The target is bL17, a protein of the large subunit of the bacterial ribosome. The site in question spans helices and neighboring strands, where acidic, basic and hydrophobic side chains lie close together, and the binder is a 124-residue nanobody.

Target sequence: MSDLRKLGRRTDHRNAMLRNLVQSLLENGRIITSVTRAKEAQKLAEKMITLAKRGDLHARRQALAYIYNNDVVEKLFDEYGPQYKERNGGYTRVLKMGPRRGDATEMAILELV

Starting nanobody: EVQLLESGGGEVQPGGSLRLSCAASGFTFSSSRMSWYRQAPGKQREWVSTINPRGDISYAESVKGRFTISRDNAKNTLYLQMSSLRAEDTAVYYCATSAKPPGSSYGGTFYRYWGQGTLVTVKP

The predicted pose of the binder on its target:
């Protein structure tokens, strides 16, 4: 019984972290994080860009439900949607940087192409 | 410190041409995505064009075929060649980038930087 609730809290924390990473990527065009987090955020960020390519009101509402900052949603639809209109996937890349000091976590750059 | 300094704005007749420049310093220009935006009186700032470090280029639909973005990494300068100008192109034009401040730690946050803008006026 308590294990199900702990798993639920871990999932909520992980989802909030991923939302923050996606927002930071779309805001700045580039983030540095662990390889694992970069690959997870990559999937979600490319979903957001696919919504921006559609550009309709429904897609904008879906993006607003996920991304906290409205200015980032405006950038997503006004810049990234048009920018990637002719691509079918592959809007981002993960560049491995090797382990960081301290805990040897594998780090990566996640960036827009 | 990160600096972006636009120049080349001015007054022009419809159908005319202008070339805008943006001198950049305080960050690694050759590895940065560079963008032009514009803001017309009473309107929100809008995206115009982007060039990434690999040389990929994108344009807003309203300027495709009339505007050309380019960069010179040796001079740390971004350009926007504008031709076939129309009254609706009248705006303050800004260059923009995301960069880390000098001296920021590994894994630090990228910030958005804007130039002061250069005014382009196309007579009606």
């Amino acid at each position: 019984m308590s294990d199900l609730r702990k798993l639920g809290r871990r999932t909520d924390h992980r989802n909030a972290m991923l939302r923050n990473l996606v927002q930071s990527l779309l805001e700045n065009g580039r983030i540095i994080t662990s390889v694992t987090r970069a690959k997870e955020a990559q999937k979600l960020a490319e979903k957001m860009i696919t919504l921006a390519k559609r550009g309709d009101l429904h897609a904008r509402r879906q993006a607003l439900a996920y991304i906290y900052n409205n200015d980032v949603v405006e950038k997503l639809f006004d810049e990234y949607g048009p920018q990637y209109k002719e691509r079918n996937g592959g809007y981002t890349r993960v560049l491995k940087m090797g382990p960081r000091r301290g805990d040897a976590t594998e780090m990566a750059i996640l960036e827009l192409v | 410190e990160v600096q972006l300094l636009e120049s080349g704005g001015g007054e022009v007749q419809p159908g005319g041409s202008l070339r805008l420049s943006c001198a950049a310093s305080g960050f690694t220009f050759s590895s940065s995505r560079m963008s032009w935006y514009r803001q017309a009186p009473g309107k929100q700032r809008e995206w115009v064009s982007t060039i990434n470090p690999r040389g990929d280029i994108s344009y807003a639909e309203s300027v495709k075929g009339r505007f050309t973005i380019s960069r010179d990494n040796a001079k740390n300068t971004l350009y926007l060649q504008m031709s076939s100008l129309r009254a609706e192109d009248t705006a303050v034009y800004y260059c923009a980038t995301s960069a880390k401040p000098p001296g920021s730690s590994y894994g630090g946050t990228f910030y958005r930087y804007w130039g002061q803008g250069t005014l382009v006026t196309v007579k009606p």

All structures and binding effects here were computed rather than measured, so read them as predictions. Numbering is sequential along each chain, with no antibody scheme. Each round mutated the reference, meaning the best design up to that point.

## Round 1: Asp56Met/Phe110Glu/Arg112Tyr

Introducing Asp56Met/Phe110Glu/Arg112Tyr lowered predicted binding. In CDR3, Phe110 had rested against target Asn28 and Arg30, and Arg112 had sat near target Lys75, while Asp56 in CDR2 only grazed target Val113. The variant could not be placed reliably. Losing the aromatic ring may have hurt, but the three mutations cannot be judged separately.

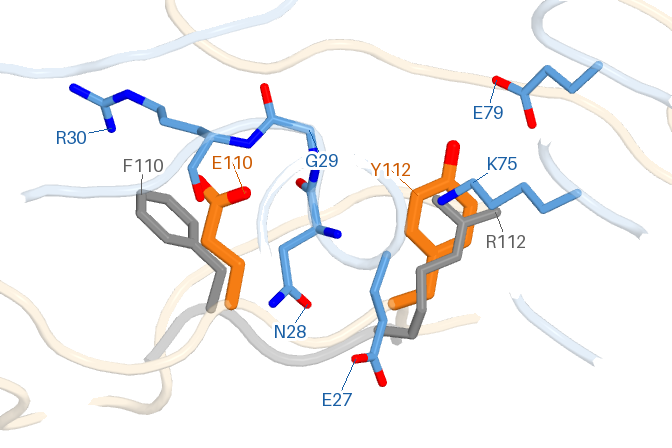
Arg112Tyr and Phe110Glu overlaid on the earlier pose near target Asn28, Arg30 and Lys75, with old side chains gray, new ones orange and target residues blue. These views use one predicted model apiece and draw its polar contacts as dashes; the description keeps to bonds found in a majority of the models.

## Round 2: Ser98Arg

The verdict on Ser98Arg was reduced binding in the model. Ser98 in CDR3 had hydrogen-bonded to the backbone of target Asn28, and with arginine no dependable pose emerged. A serine that reaches the target's backbone probably leaves little room for a long side chain.

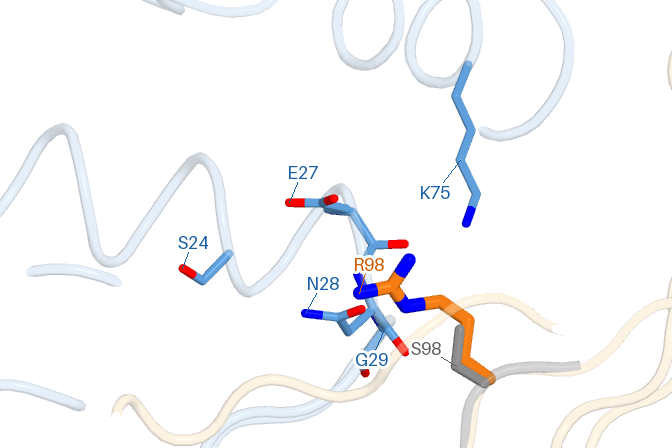
Ser98Arg overlaid on the earlier pose near target Glu27, Asn28 and Gly29.

## Round 3: Ser58Gly

In the model, Ser58Gly made the binder far stickier toward the target, and it became the reference. Ser58 in CDR2 had pressed against target Gln83. Glycine hardly touched that residue, while binder Thr50 now packed against it. Removing the side chain seems to have let this face of the nanobody settle better on the helix.

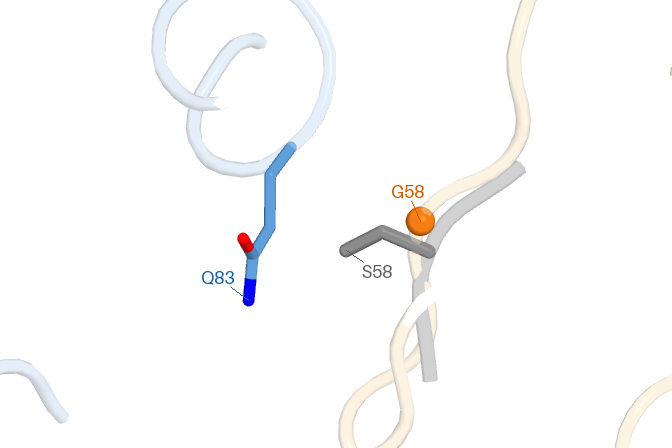
Ser58Gly beside target Gln83.

## Round 4: Pro53Arg

Pro53Arg sharply weakened predicted affinity. Pro53 in CDR2 had made no lasting contact, whereas arginine lay against target Arg93. Binder Arg54 was already near that residue, so crowding of positive charges is the likely explanation.

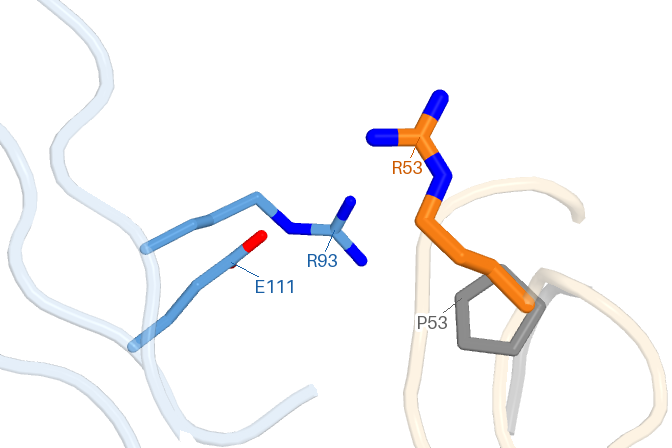
Pro53Arg with target Arg93 and Glu111.

## Round 5: Ser98Gly/Tyr106Asn/Gly108Leu

Introducing Ser98Gly/Tyr106Asn/Gly108Leu into CDR3 greatly lowered computed binding. Tyr106 had hydrogen-bonded to the backbone of target Met97 and Gly98 and lain against Met97, Arg100 and Met107. Asparagine kept none of this, and binder Gly98 lost the bond to target Asn28. The pose shifted, with position 108 moving from the edge of target Ile32 to Asp71. The loop had probably lost its anchors, though no single mutation can be blamed.

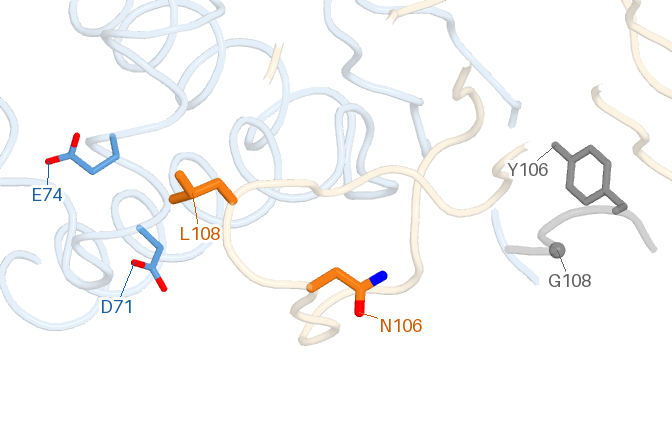
Tyr106Asn and Gly108Leu near target Asp71 and Glu74, with the old binder overlaid on the new pose.

## Round 6: Ser98Asp

The modeled verdict on Ser98Asp was much reduced binding, with no trustworthy pose. Unlike serine, aspartate normally cannot donate a side-chain hydrogen bond, which may matter at the backbone of target Asn28. Since both charges had now fared poorly, the position appeared to suit something small and neutral.

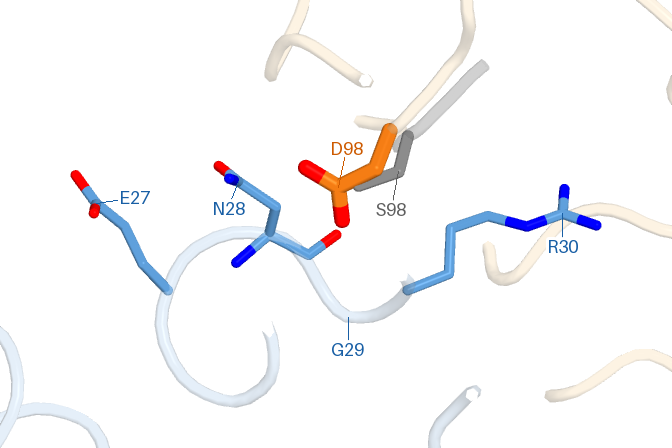
Ser98Asp near target Glu27, Asn28, Gly29 and Arg30.

## Round 7: Ile57Thr

Ile57Thr rendered the binder stickier in the prediction and was carried forward. Neither side chain made steady contact from this CDR2 position, but Arg33 in CDR1 gained packing against target Val113 and a hydrogen bond to its backbone. The benefit was presumably indirect, through a small adjustment in how the loops sat.

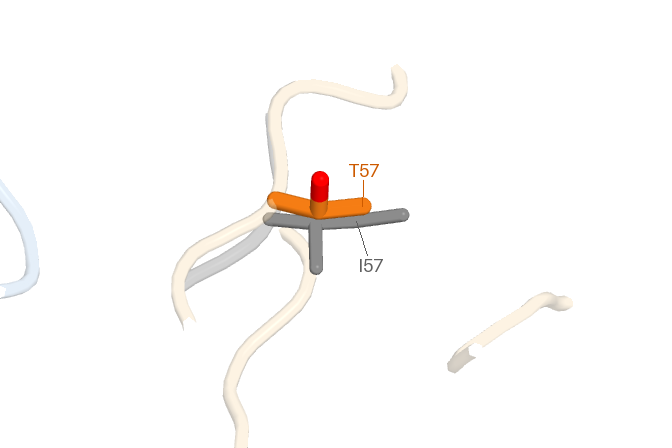
Ile57Thr, with no target residue close enough to be drawn.

## Round 8: Pro53Arg

On the updated reference, Pro53Arg again weakened expected affinity severely. Where proline had made no steady contact, arginine now formed a salt bridge with target Glu111. However, it still lay against the positive target Arg93, and binder Arg112 lost its packing on target Asn28. One favorable charge pair apparently could not cover those costs.

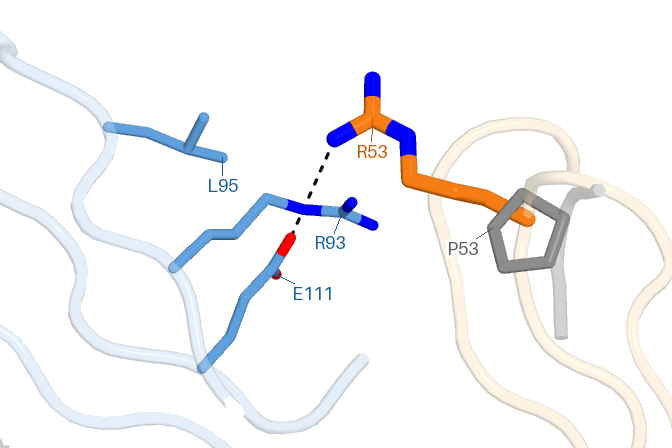
Pro53Arg with target Arg93, Leu95 and Glu111.

## Round 9: Lys100Leu

Introducing Lys100Leu left predicted binding about the same, so the reference stayed. Lys100 in CDR3 had only brushed target Ile32. Leucine packed against it, and binder Phe110 picked up target Ile31. The hydrophobic pairing made chemical sense, but the added contacts brought no clear benefit.

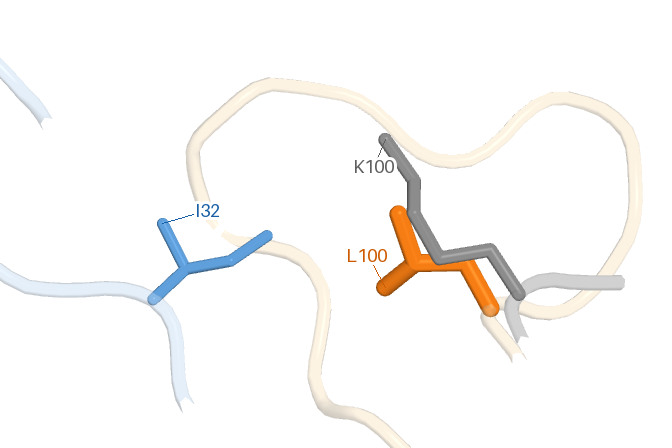
Lys100Leu beside target Ile32.

## Round 10: Arg33Tyr

For Arg33Tyr, the computed verdict was a large loss of binding. Arg33 had hydrogen-bonded to target Gln83 and the Val113 backbone while lying along Leu112 and Val113. The tyrosine variant had no reliable pose, plausibly because a rigid ring cannot reproduce arginine's flexible reach and multiple hydrogen-bond donors.

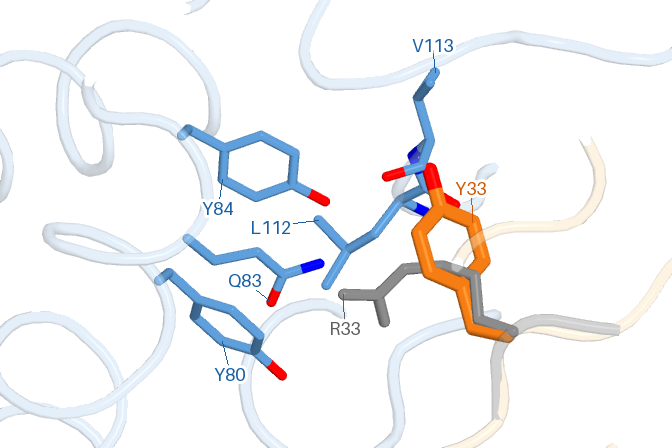
Arg33Tyr overlaid on the earlier pose near target Gln83, Leu112 and Val113.

## Round 11: Gly58Ser

The reversion Gly58Ser made the modeled binder far less sticky. Serine regained its contact with target Gln83, but binder Arg33 lost its packing on target Val113, as did framework Trp47 on target Pro82. This supported the reading of round 3: even a small side chain here can disturb contacts elsewhere.

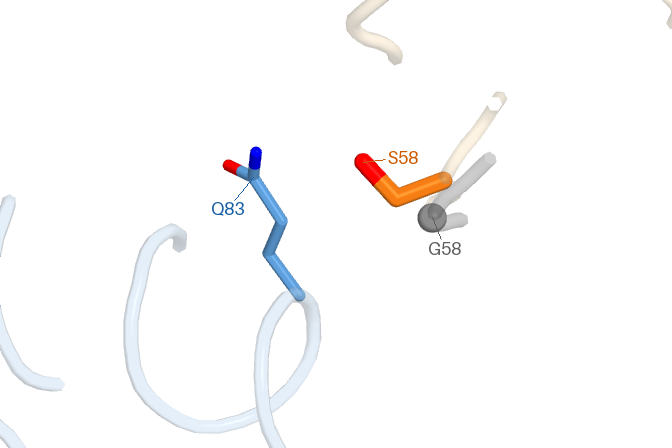
Gly58Ser beside target Gln83.

## Round 12: Pro53Arg/Arg54Glu/Lys100Leu

Pro53Arg/Arg54Glu/Lys100Leu improved predicted affinity, and all three mutations entered the reference. Arg54 had most recently sat near another positive residue, target Arg87, whereas Glu54 formed a salt bridge with target Arg93. Arg53 packed against that same Arg93 and paired with target Glu111, while Leu100 met target Ile32. The gain came despite losing the contact of Trp47 with target Pro82 and the bond from Tyr106 to target Gly98.

On the same background, Pro53Arg alone had been very unfavorable and Lys100Leu neutral. The likely inference is that Glu54 relieved the positive crowding and made Arg53 usable, although Arg54Glu was never tested alone.

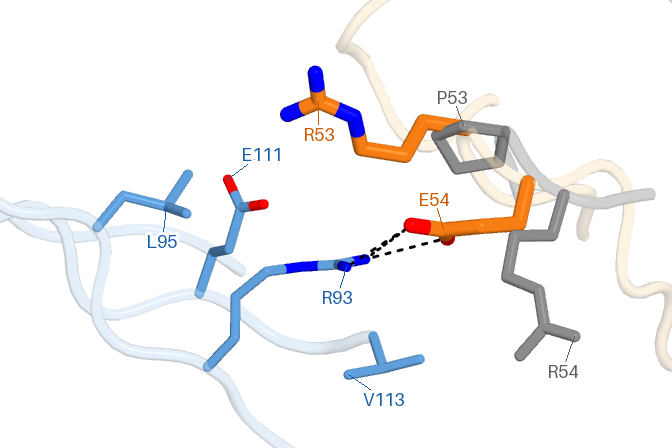
Pro53Arg and Arg54Glu with target Arg93, Leu95, Glu111 and Val113.

## Round 13: Asn52Tyr

Introducing Asn52Tyr lowered expected binding steeply. Asn52 in CDR2 had sat against target Val113, and the variant could not be positioned with confidence. The much larger ring probably did not fit there.

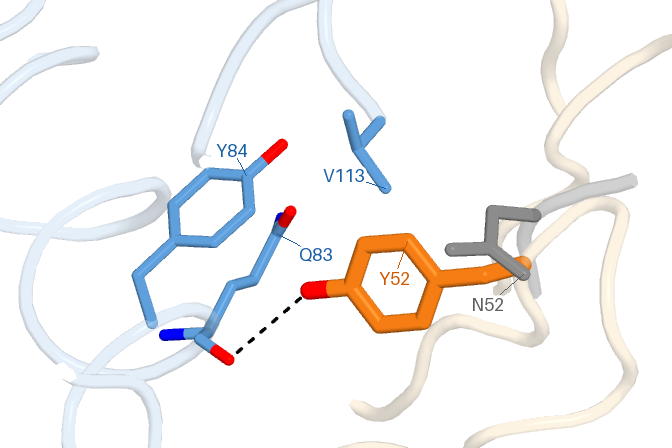
Asn52Tyr near target Gln83, Tyr84 and Val113.

## Round 14: Arg33Glu

The verdict on Arg33Glu was greatly reduced predicted binding, with no convincing pose. Glutamate is shorter than arginine, reverses its charge and lacks the donors that had engaged target Gln83 and the Val113 backbone. Nearby target Glu79 may also have repelled it.

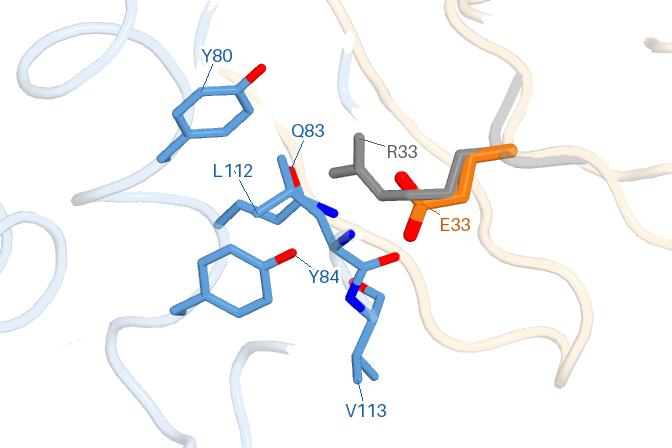
Arg33Glu overlaid on the earlier pose near target Gln83, Leu112 and Val113.

## Round 15: Ser31Gln/Arg33Gln/Thr50Asn

As modeled, Ser31Gln/Arg33Gln/Thr50Asn left the binder much less sticky. Position 31 skimmed target Arg30 before and after. Gln33 kept a hydrogen bond to target Gln83 but no longer reached Leu112 or Val113, and binder Arg112 came away from target Asn28. Asn50 added hydrogen bonds to target Glu79 and Gln83 without rescuing the design. Losing Arg33 is the natural suspect given rounds 10 and 14, though this round did not isolate it.

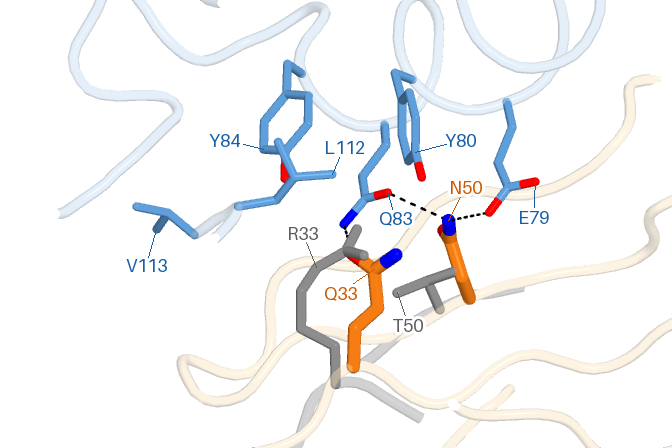
Arg33Gln and Thr50Asn with target Glu79, Gln83, Leu112 and Val113.

## Round 16: Phe110Asn

Phe110Asn weakened computed affinity. Phe110 had covered target Arg30, Ile31, Ile32 and Ile109, and asparagine retained only Arg30. Binder Trp47 regained target Pro82, but that apparently did not make up for uncovering the isoleucine patch.

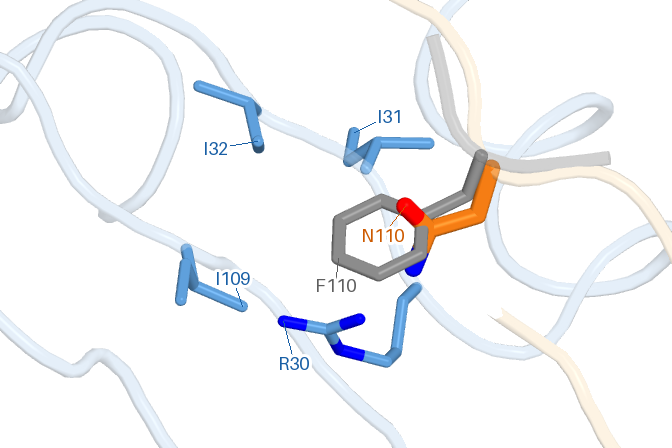
Phe110Asn with target Arg30, Ile31, Ile32 and Ile109.

## What the predictions favor

The best design was the round 12 reference, carrying Pro53Arg/Arg54Glu/Ile57Thr/Ser58Gly/Lys100Leu. Its predicted binding was far better than the start's, and its interface was modeled with confidence.

Final nanobody: EVQLLESGGGEVQPGGSLRLSCAASGFTFSSSRMSWYRQAPGKQREWVSTINREGDTGYAESVKGRFTISRDNAKNTLYLQMSSLRAEDTAVYYCATSALPPGSSYGGTFYRYWGQGTLVTVKP

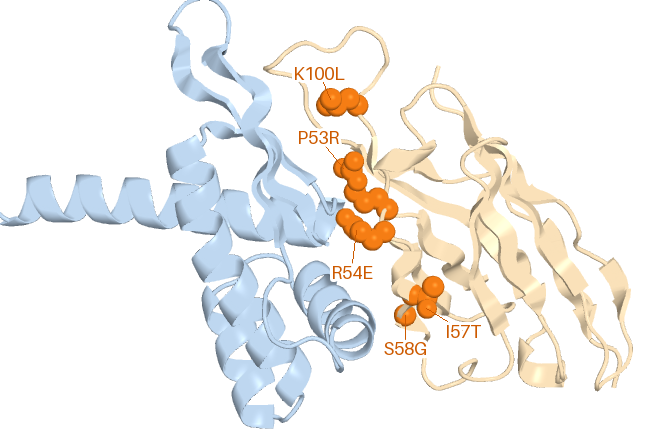
The whole final complex, with the target pale blue, the binder pale orange and side chains that differ from the start as orange spheres.

Around target Gln83 and Val113, the predictions favor a binder with arginine at 33, a compact residue such as asparagine at 52 and glycine at 58, with Thr57 apparently helping indirectly. Framework Tyr37 and Trp47 meet target Glu79 alongside. Across target Glu111, Arg93 and Arg87, they favor complementary charges, supplied by binder Arg53, Glu54 and Asp56 respectively.

In CDR3, they favor a small hydrogen-bonding serine at 98 and a hydrophobic ring at 110. Tyr106 against the target's methionines probably matters too, while leucine at 100 looks optional. They disfavor replacing Arg33, adding bulk at 52 or 58, putting a charge at 98, making 110 polar, and placing arginine at 53 while 54 is still positive.